# Mutating a nanobody against a Roseobacteraceae response regulator receiver domain-containing protein

Target sequence: MNNAFDGATVLILEDEAIISFDLELTAQDLGAARTVCAFSLREARDAVDAGRFDIAILDVNLPDGSSEALASRLEATGTLVIFHTGHGDPDTLGAHCPSAGFVAKPSSPQQIAAEAARLRAAAT

Starting nanobody, numbered sequentially along the chain: QVQLQESGGGLVQAGGSLRLSCAASGRTSSLKLMGWFRQAPGKEREFVTAILLRSGSTNYADSVKGRFTISRDNAKNTAYLQMNSLKPEDTAVYYCAGRTRSGYGYVLDFQYWGQGTQVTVSS

Backbone model:
């Protein structure tokens, strides 16, 4: 039983509201204690400035910029970062955020849970 | 099992308002998401709005943003759709929908449906 979401505070950065709803429901069902949904990079930065997160699920490109710098910042504070990637996202993302996980859009709850568990196990 | 019952449909002039209700009964503690869909004659059923029951987070189709508001009363197991500034193109049968299991992909995968209530907007 290696469920990284149980009791977690989760940041969700996704500008498409339907996808954000699906991710929020997934996190809640996996046992997250709190979810924070940001619909722009600015909102996500404000949320990170205001608190800490155990897990972050990040779209890579937002209308107001790339989440790569925010991801690096989150990794530096021990947050498990998962990029929720689309077809147009950079292939070099792994080189910039070497500890981050990746799940391709469209995603399933099982894929999200498995990637978080892999990251948790790797973070000894 | 969850049963859904819509009410509040009717005839209204363009520019008017209606409020729809959807009462849920049965094993409602397992219900996680409620929403509204609509189907106009000769068209496919389309998403209108949804609400996550635990958090209250909402989503709206672009065609209804700023005019429609979804809300819920968890104590009554009821979702509401306030429809303002109604247009003739809003004419449709409105269906309440419910979901009990977490994500199998997308929020639009609903398991339970009401019988529908007619909304007719006259010009």

All structures and binding effects here are computed, and only experiments could confirm them.

## R to L at position 54, S to T at position 57

The mutant scores below the starting design, which remains the baseline. There, binder R54 rests against target Q28 and binder S57 hydrogen-bonds to target E24. The mutant cannot be placed reliably, so its contacts offer no explanation.

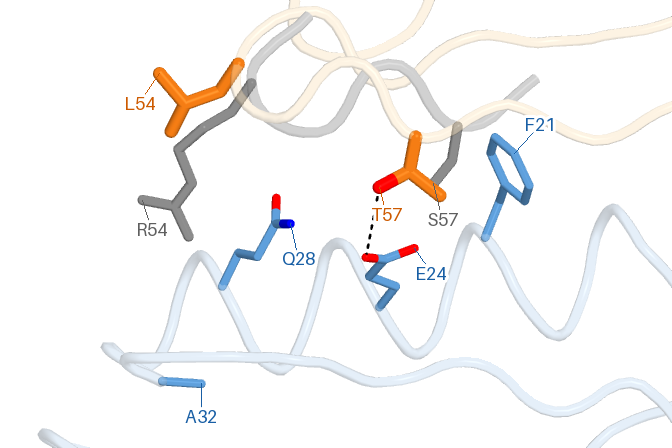
R to L at position 54 and S to T at position 57 (old side chains gray, new orange), with target E24 and Q28 in blue. The close-ups each come from a single predicted structure, whose polar contacts are dashed; the text goes by what most predictions agree on, which may be fewer bonds.

## S to T at position 55, S to M at position 57, R to F at position 99, Y to F at position 106

Predicted affinity increases, and this mutant becomes the baseline. The pose shifts, and both serines' hydrogen bonds to target E24 disappear. Binder T55 grazes target Q28, while binder M57 lies against target F21 and E24. Position 99 moves from target L25 to I18, and position 106 adds target I19 to its contact with target P106.

Binder L33, F47 and N59 gain target I18, A17 and F39 respectively, while binder K32 loses its salt bridge to target D29. Broader nonpolar packing plausibly outweighs the lost polar bonds, though no single mutation can be credited.

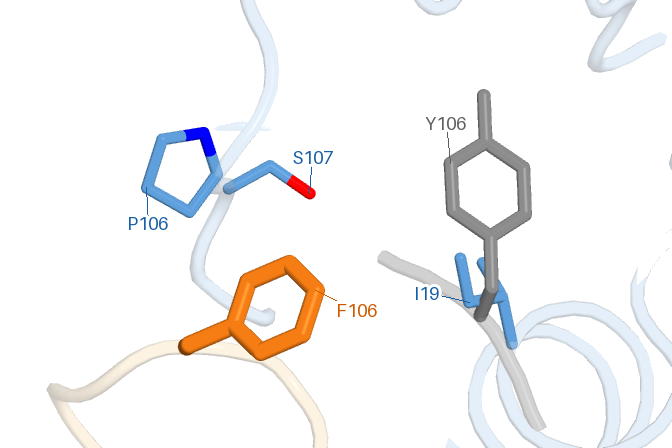
Y to F at position 106 near target I19 and P106, with the old binder overlaid on the new pose.

## L to E at position 33, I to S at position 51

This pair is predicted to be very damaging and is dropped. In the baseline, binder L33 covers target I18 and F21, while binder I51 only brushes that ring. No dependable pose emerges, but burying a carboxylate against this hydrophobic patch would probably be costly.

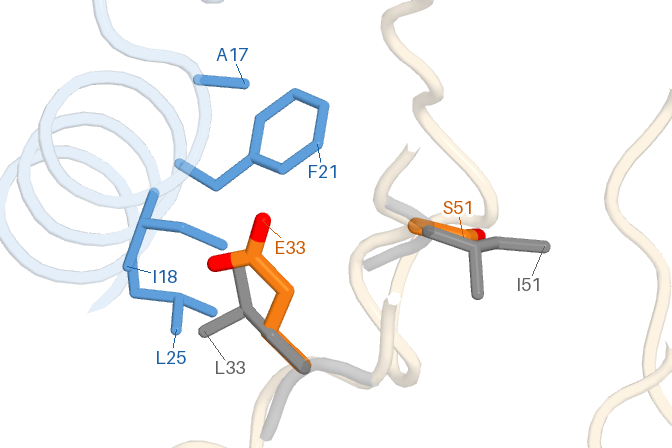
L to E at position 33 and I to S at position 51, overlaid on the baseline pose near target I18 and F21.

## R to S at position 101, G to R at position 105

Predicted affinity falls sharply, so the baseline stays. Binder R101 forms salt bridges with target D22 and D29, hydrogen-bonds to target T26 and leans on target L25. Binder G105 skims target S107. The mutant's placement is uncertain, but serine lacks the reach and charge to span those aspartates, and arginine may crowd the glycine site.

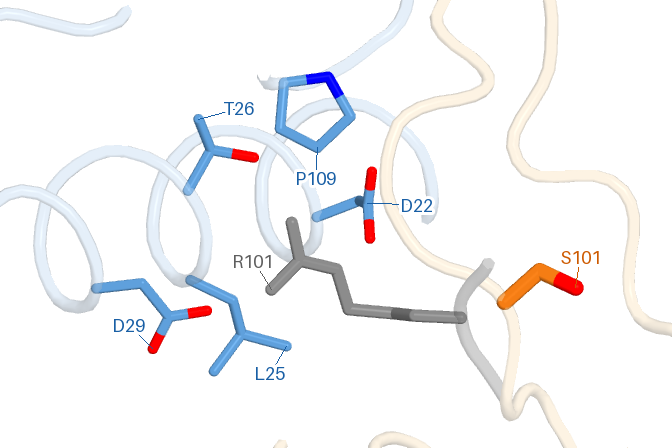
R to S at position 101, overlaid on the baseline pose near target D22, T26 and D29.

## I to N at position 51, R to W at position 101, V to R at position 107

The mutant scores far below the baseline and is discarded, with no trustworthy pose. Tryptophan cannot reproduce the salt bridges of binder R101. Binder V107 sits against target D22, so an arginine there might seem a substitute, yet it does not rescue this combination.

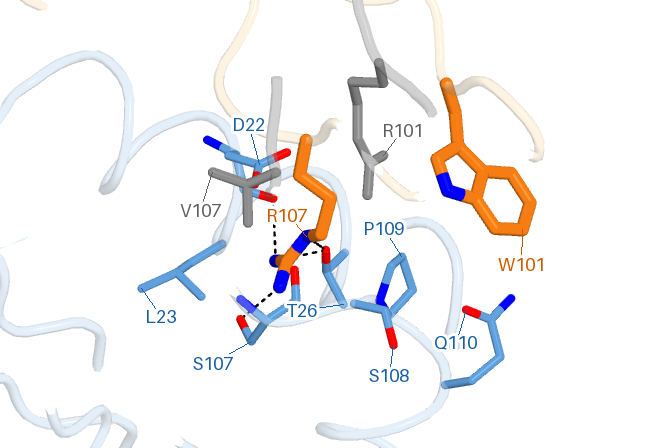
V to R at position 107 and R to W at position 101, with target D22 and T26.

## L to F at position 33, I to K at position 51, R to Y at position 101

These mutations are computed to be highly unfavorable, and none is kept. The binding geometry is unresolved. Tyrosine removes the positive charge facing target D22 and D29, and phenylalanine may be too bulky where binder L33 meets target I18 and F21.

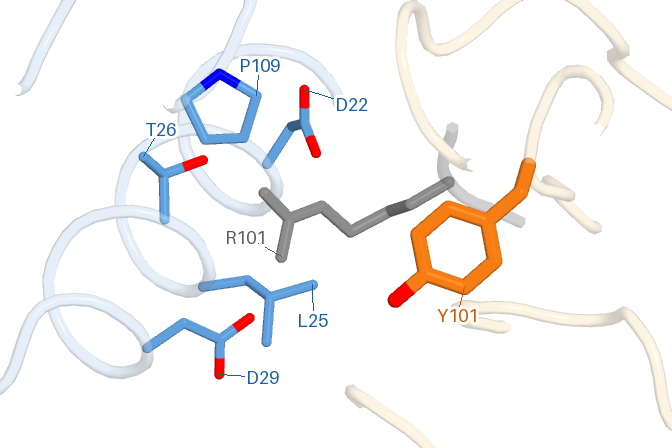
R to Y at position 101, with target D22, L25 and D29.

## I to L at position 51, L to I at position 52, T to G at position 55, F to I at position 99

Predicted affinity decreases steeply, leaving the baseline in place. Binder L52 covers target F21 and L25, and binder F99 meets target I18, while positions 51 and 55 make only glancing contact. The mutant has no settled pose. Since the hydrophobic positions stay hydrophobic, side-chain shape may matter, as may the flexibility that glycine adds to CDR2.

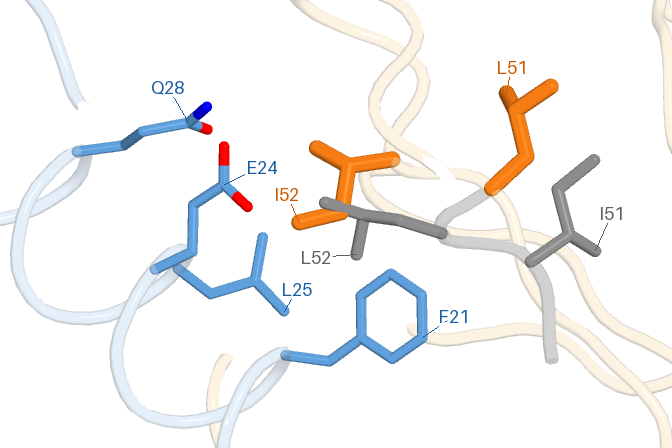
L to I at position 52 and I to L at position 51, with target F21 and L25.

## T to K at position 55, N to D at position 59, S to V at position 102, G to P at position 103

The set is predicted to be severely damaging and is not carried forward. Binder N59 contacts target A17, F21 and F39, the backbone of binder G103 hydrogen-bonds to target Q110, and binder S102 has no stable partner. Without a reliable pose, possible causes include a charge beside nonpolar residues and a proline distorting CDR3.

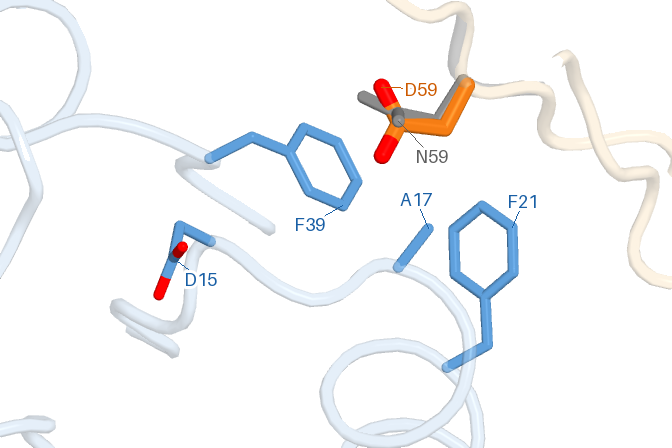
N to D at position 59, overlaid on the baseline pose near target D15, A17, F21 and F39.

## I to Y at position 51, N to D at position 59, F to Y at position 106, V to F at position 107

This mutant scores far below the baseline, which stands. Binder F106 lies against target I19 and P106, and binder V107 against target D22. The new contacts cannot be assigned. Aspartate at position 59 is again a suspect, although the larger side chains could also interfere.

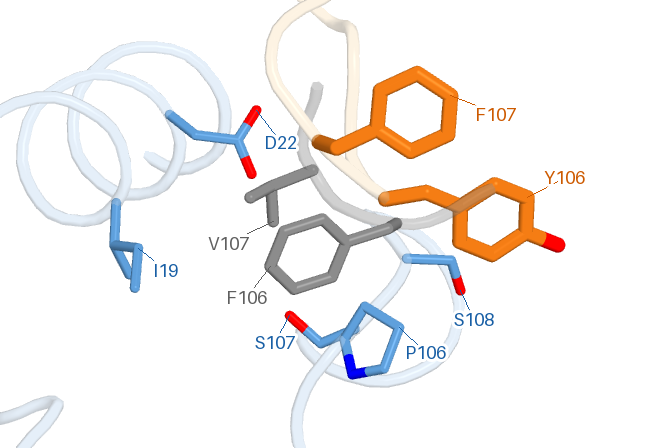
F to Y at position 106 and V to F at position 107, with target I19, D22 and P106.

## R to Y at position 101, F to L at position 106, V to S at position 107

Predicted affinity falls a long way, and the mutant is set aside without a clear pose. Losing the salt bridges from binder R101 to target D22 and D29 is a likely contributor. Smaller side chains at binder positions 106 and 107 may also loosen CDR3 packing.

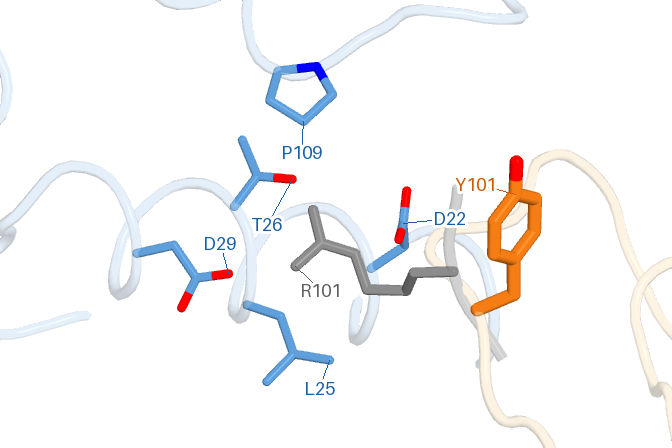
R to Y at position 101, with target D22, T26 and D29.

## L to V at position 33, I to F at position 51, M to T at position 57

The combination is computed to be favorable and becomes the baseline. Like the methionine, binder T57 touches target F21, but it also reaches target C37 and F39 and hydrogen-bonds to target E24. Threonine's methyl and hydroxyl seem suited to this mixed surface, and binder T55 now bonds to the same glutamate.

Binder V33 keeps target F21 but releases I18, binder F51 remains marginal, and binder F106 leaves target I19 and P106. T57 also appears in the unfavorable first mutant, so any benefit may depend on the surrounding sequence.

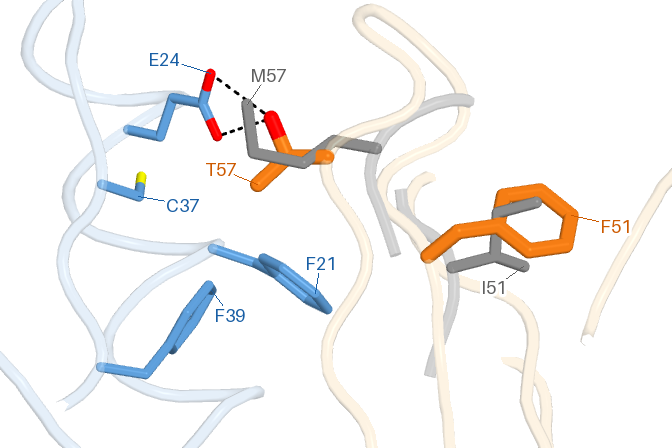
M to T at position 57 and I to F at position 51, with target F21, E24, C37 and F39.

## V to M at position 33, L to W at position 52

A large decrease in predicted affinity leaves the baseline unchanged. Binder V33 and L52 both press against target F21, with the leucine also meeting target E24 and L25. Both replacements are bigger and may overfill this space, though no firm pose is available to confirm it.

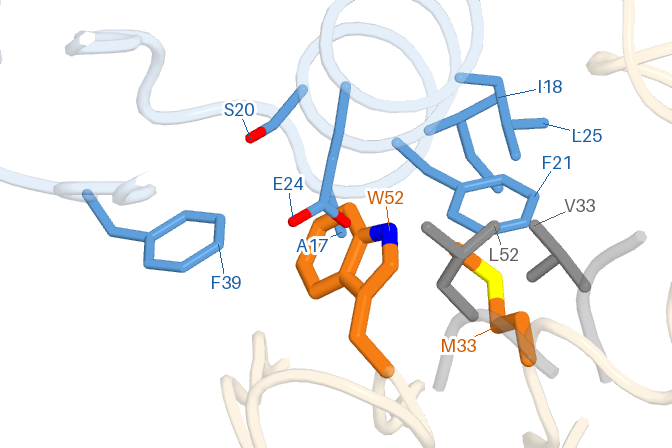
L to W at position 52 and V to M at position 33, with target F21, E24 and L25.

## F to R at position 99, R to P at position 101

The pair is computed to be strongly unfavorable and is dropped. Binder F99 contacts target I18, and binder R101 now supplements its salt bridges with a hydrogen bond to the backbone of target D22. The mutant's position is undetermined, but proline cannot supply those bonds, and arginine seems a poor partner for an isoleucine.

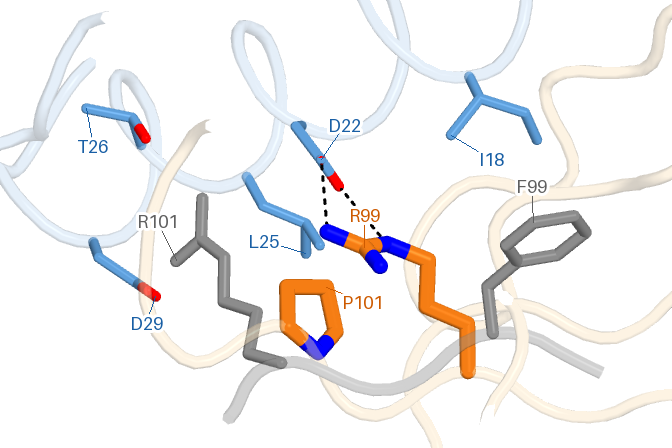
R to P at position 101 and F to R at position 99, with target I18, D22 and D29.

## V to S at position 33, T to N at position 57, F to L at position 99

Scoring far below the baseline, this mutant goes no further. Binder V33 and T57 contact target F21, and binder F99 contacts target I18. No convincing pose results, but the smaller or more polar replacements probably cover this hydrophobic patch less well.

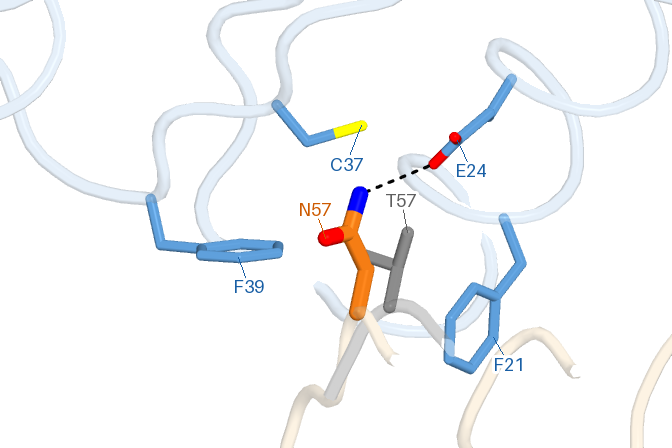
T to N at position 57, with target F21, E24, C37 and F39.

## R to K at position 54, R to S at position 101

Predicted affinity decreases greatly, so both arginines stay. Binder R54 touches target L25, hydrogen-bonds to Q28 and forms a salt bridge with D29, whereas the lysine only grazes target Q28. Binder S101 holds none of the arginine's contacts.

The pose shifts, and binder L108 loses target F21 and D22. New CDR3 contacts with target I18, S107 and S108 apparently cannot compensate.

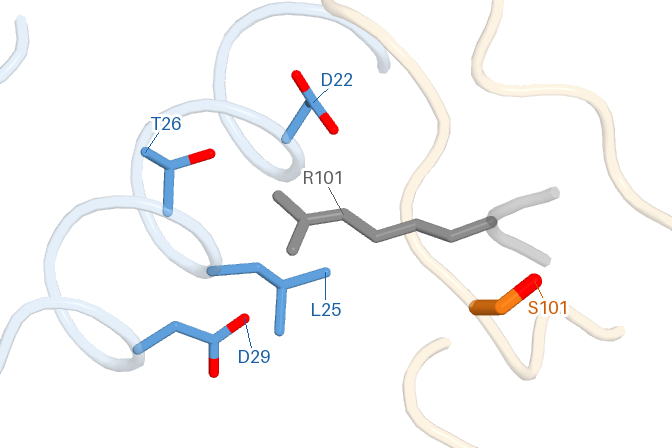
R to S at position 101, with target D22, L25, T26 and D29.

## T to V at position 57, N to H at position 59, L to N at position 108

The mutations are predicted to be damaging, and the baseline holds. Binder V57 keeps only target F21, having no hydroxyl to offer target E24. Binder H59 preserves the contacts with target A17 and F39. Binder L108 lies across target I18, F21, D22 and L25, with a backbone hydrogen bond to that aspartate, but asparagine finds no lasting partner.

In the shifted pose, binder F106 takes over much of that surface, perhaps limiting the loss, while binder T55 stops bonding to target E24.

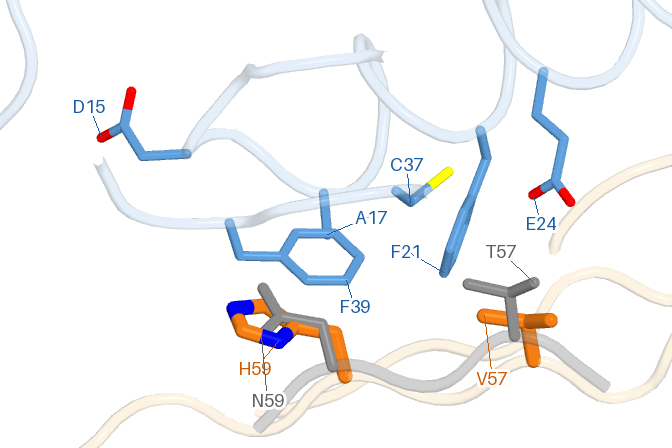
N to H at position 59 and T to V at position 57, with target A17, F21, E24 and F39.

## R to L at position 54, F to G at position 106

Predicted affinity rises, and both mutations are kept. Binder L54 gives up the arginine's bonds to target Q28 and D29 and nestles against target L25 and Q28. Neighboring binder T55 gains packing with target E24 and Q28. Position 106 trades its contact with target S108 for faint ones with target D22 and P109.

Snugger CDR2 packing or a freer CDR3 could explain the gain, but the effects cannot be separated. L54 also occurs in the unfavorable first mutant, again suggesting that context matters.

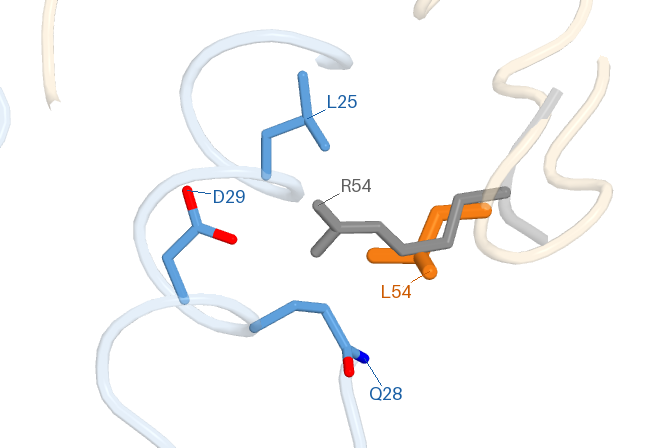
R to L at position 54, with target L25, Q28 and D29.

## The resulting design and what the target favors

The best design overall scores far above the start: QVQLQESGGGLVQAGGSLRLSCAASGRTSSLKVMGWFRQAPGKEREFVTAFLLLTGTTNYADSVKGRFTISRDNAKNTAYLQMNSLKPEDTAVYYCAGFTRSGYGGVLDFQYWGQGTQVTVSS

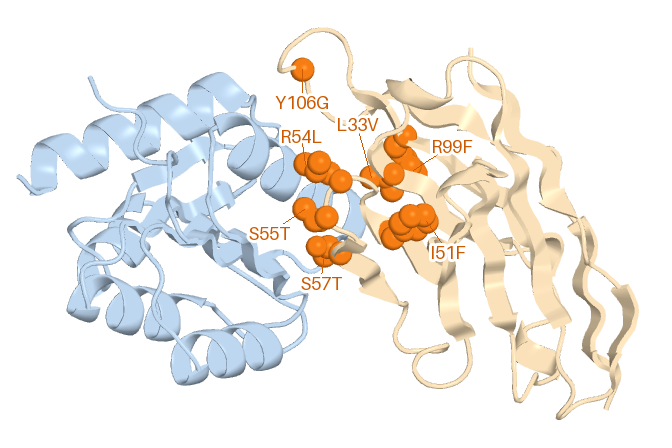
The final complex, with the target pale blue, the binder pale orange and side chains that differ from the start as orange spheres.

The predictions favor a binder that covers the nonpolar face of the target helix at A17, I18, F21 and L25 while pairing with the acidic residues beside it. Every mutant carries several mutations, so preferences at single positions are inferences.

On the nonpolar face, the favored binder residues are a modest aliphatic such as valine at position 33, leucines at 52, 54 and 108, and phenylalanine at 99. Binder K32, F47, A50 and a neutral N59 complete the cover. For the acidic edges, the predictions favor binder R101 bridging target D22 and D29, and the hydroxyls of binder T55 and T57 meeting target E24. Binder position 106 needs no large side chain in the final context.

The clearest thing to avoid is replacing binder R101, since every mutant that does so scores far below its baseline. The predictions also discourage acidic residues at binder positions 33 and 59, extra bulk at 33 and 52, and the loss of the F99 ring or the L108 side chain.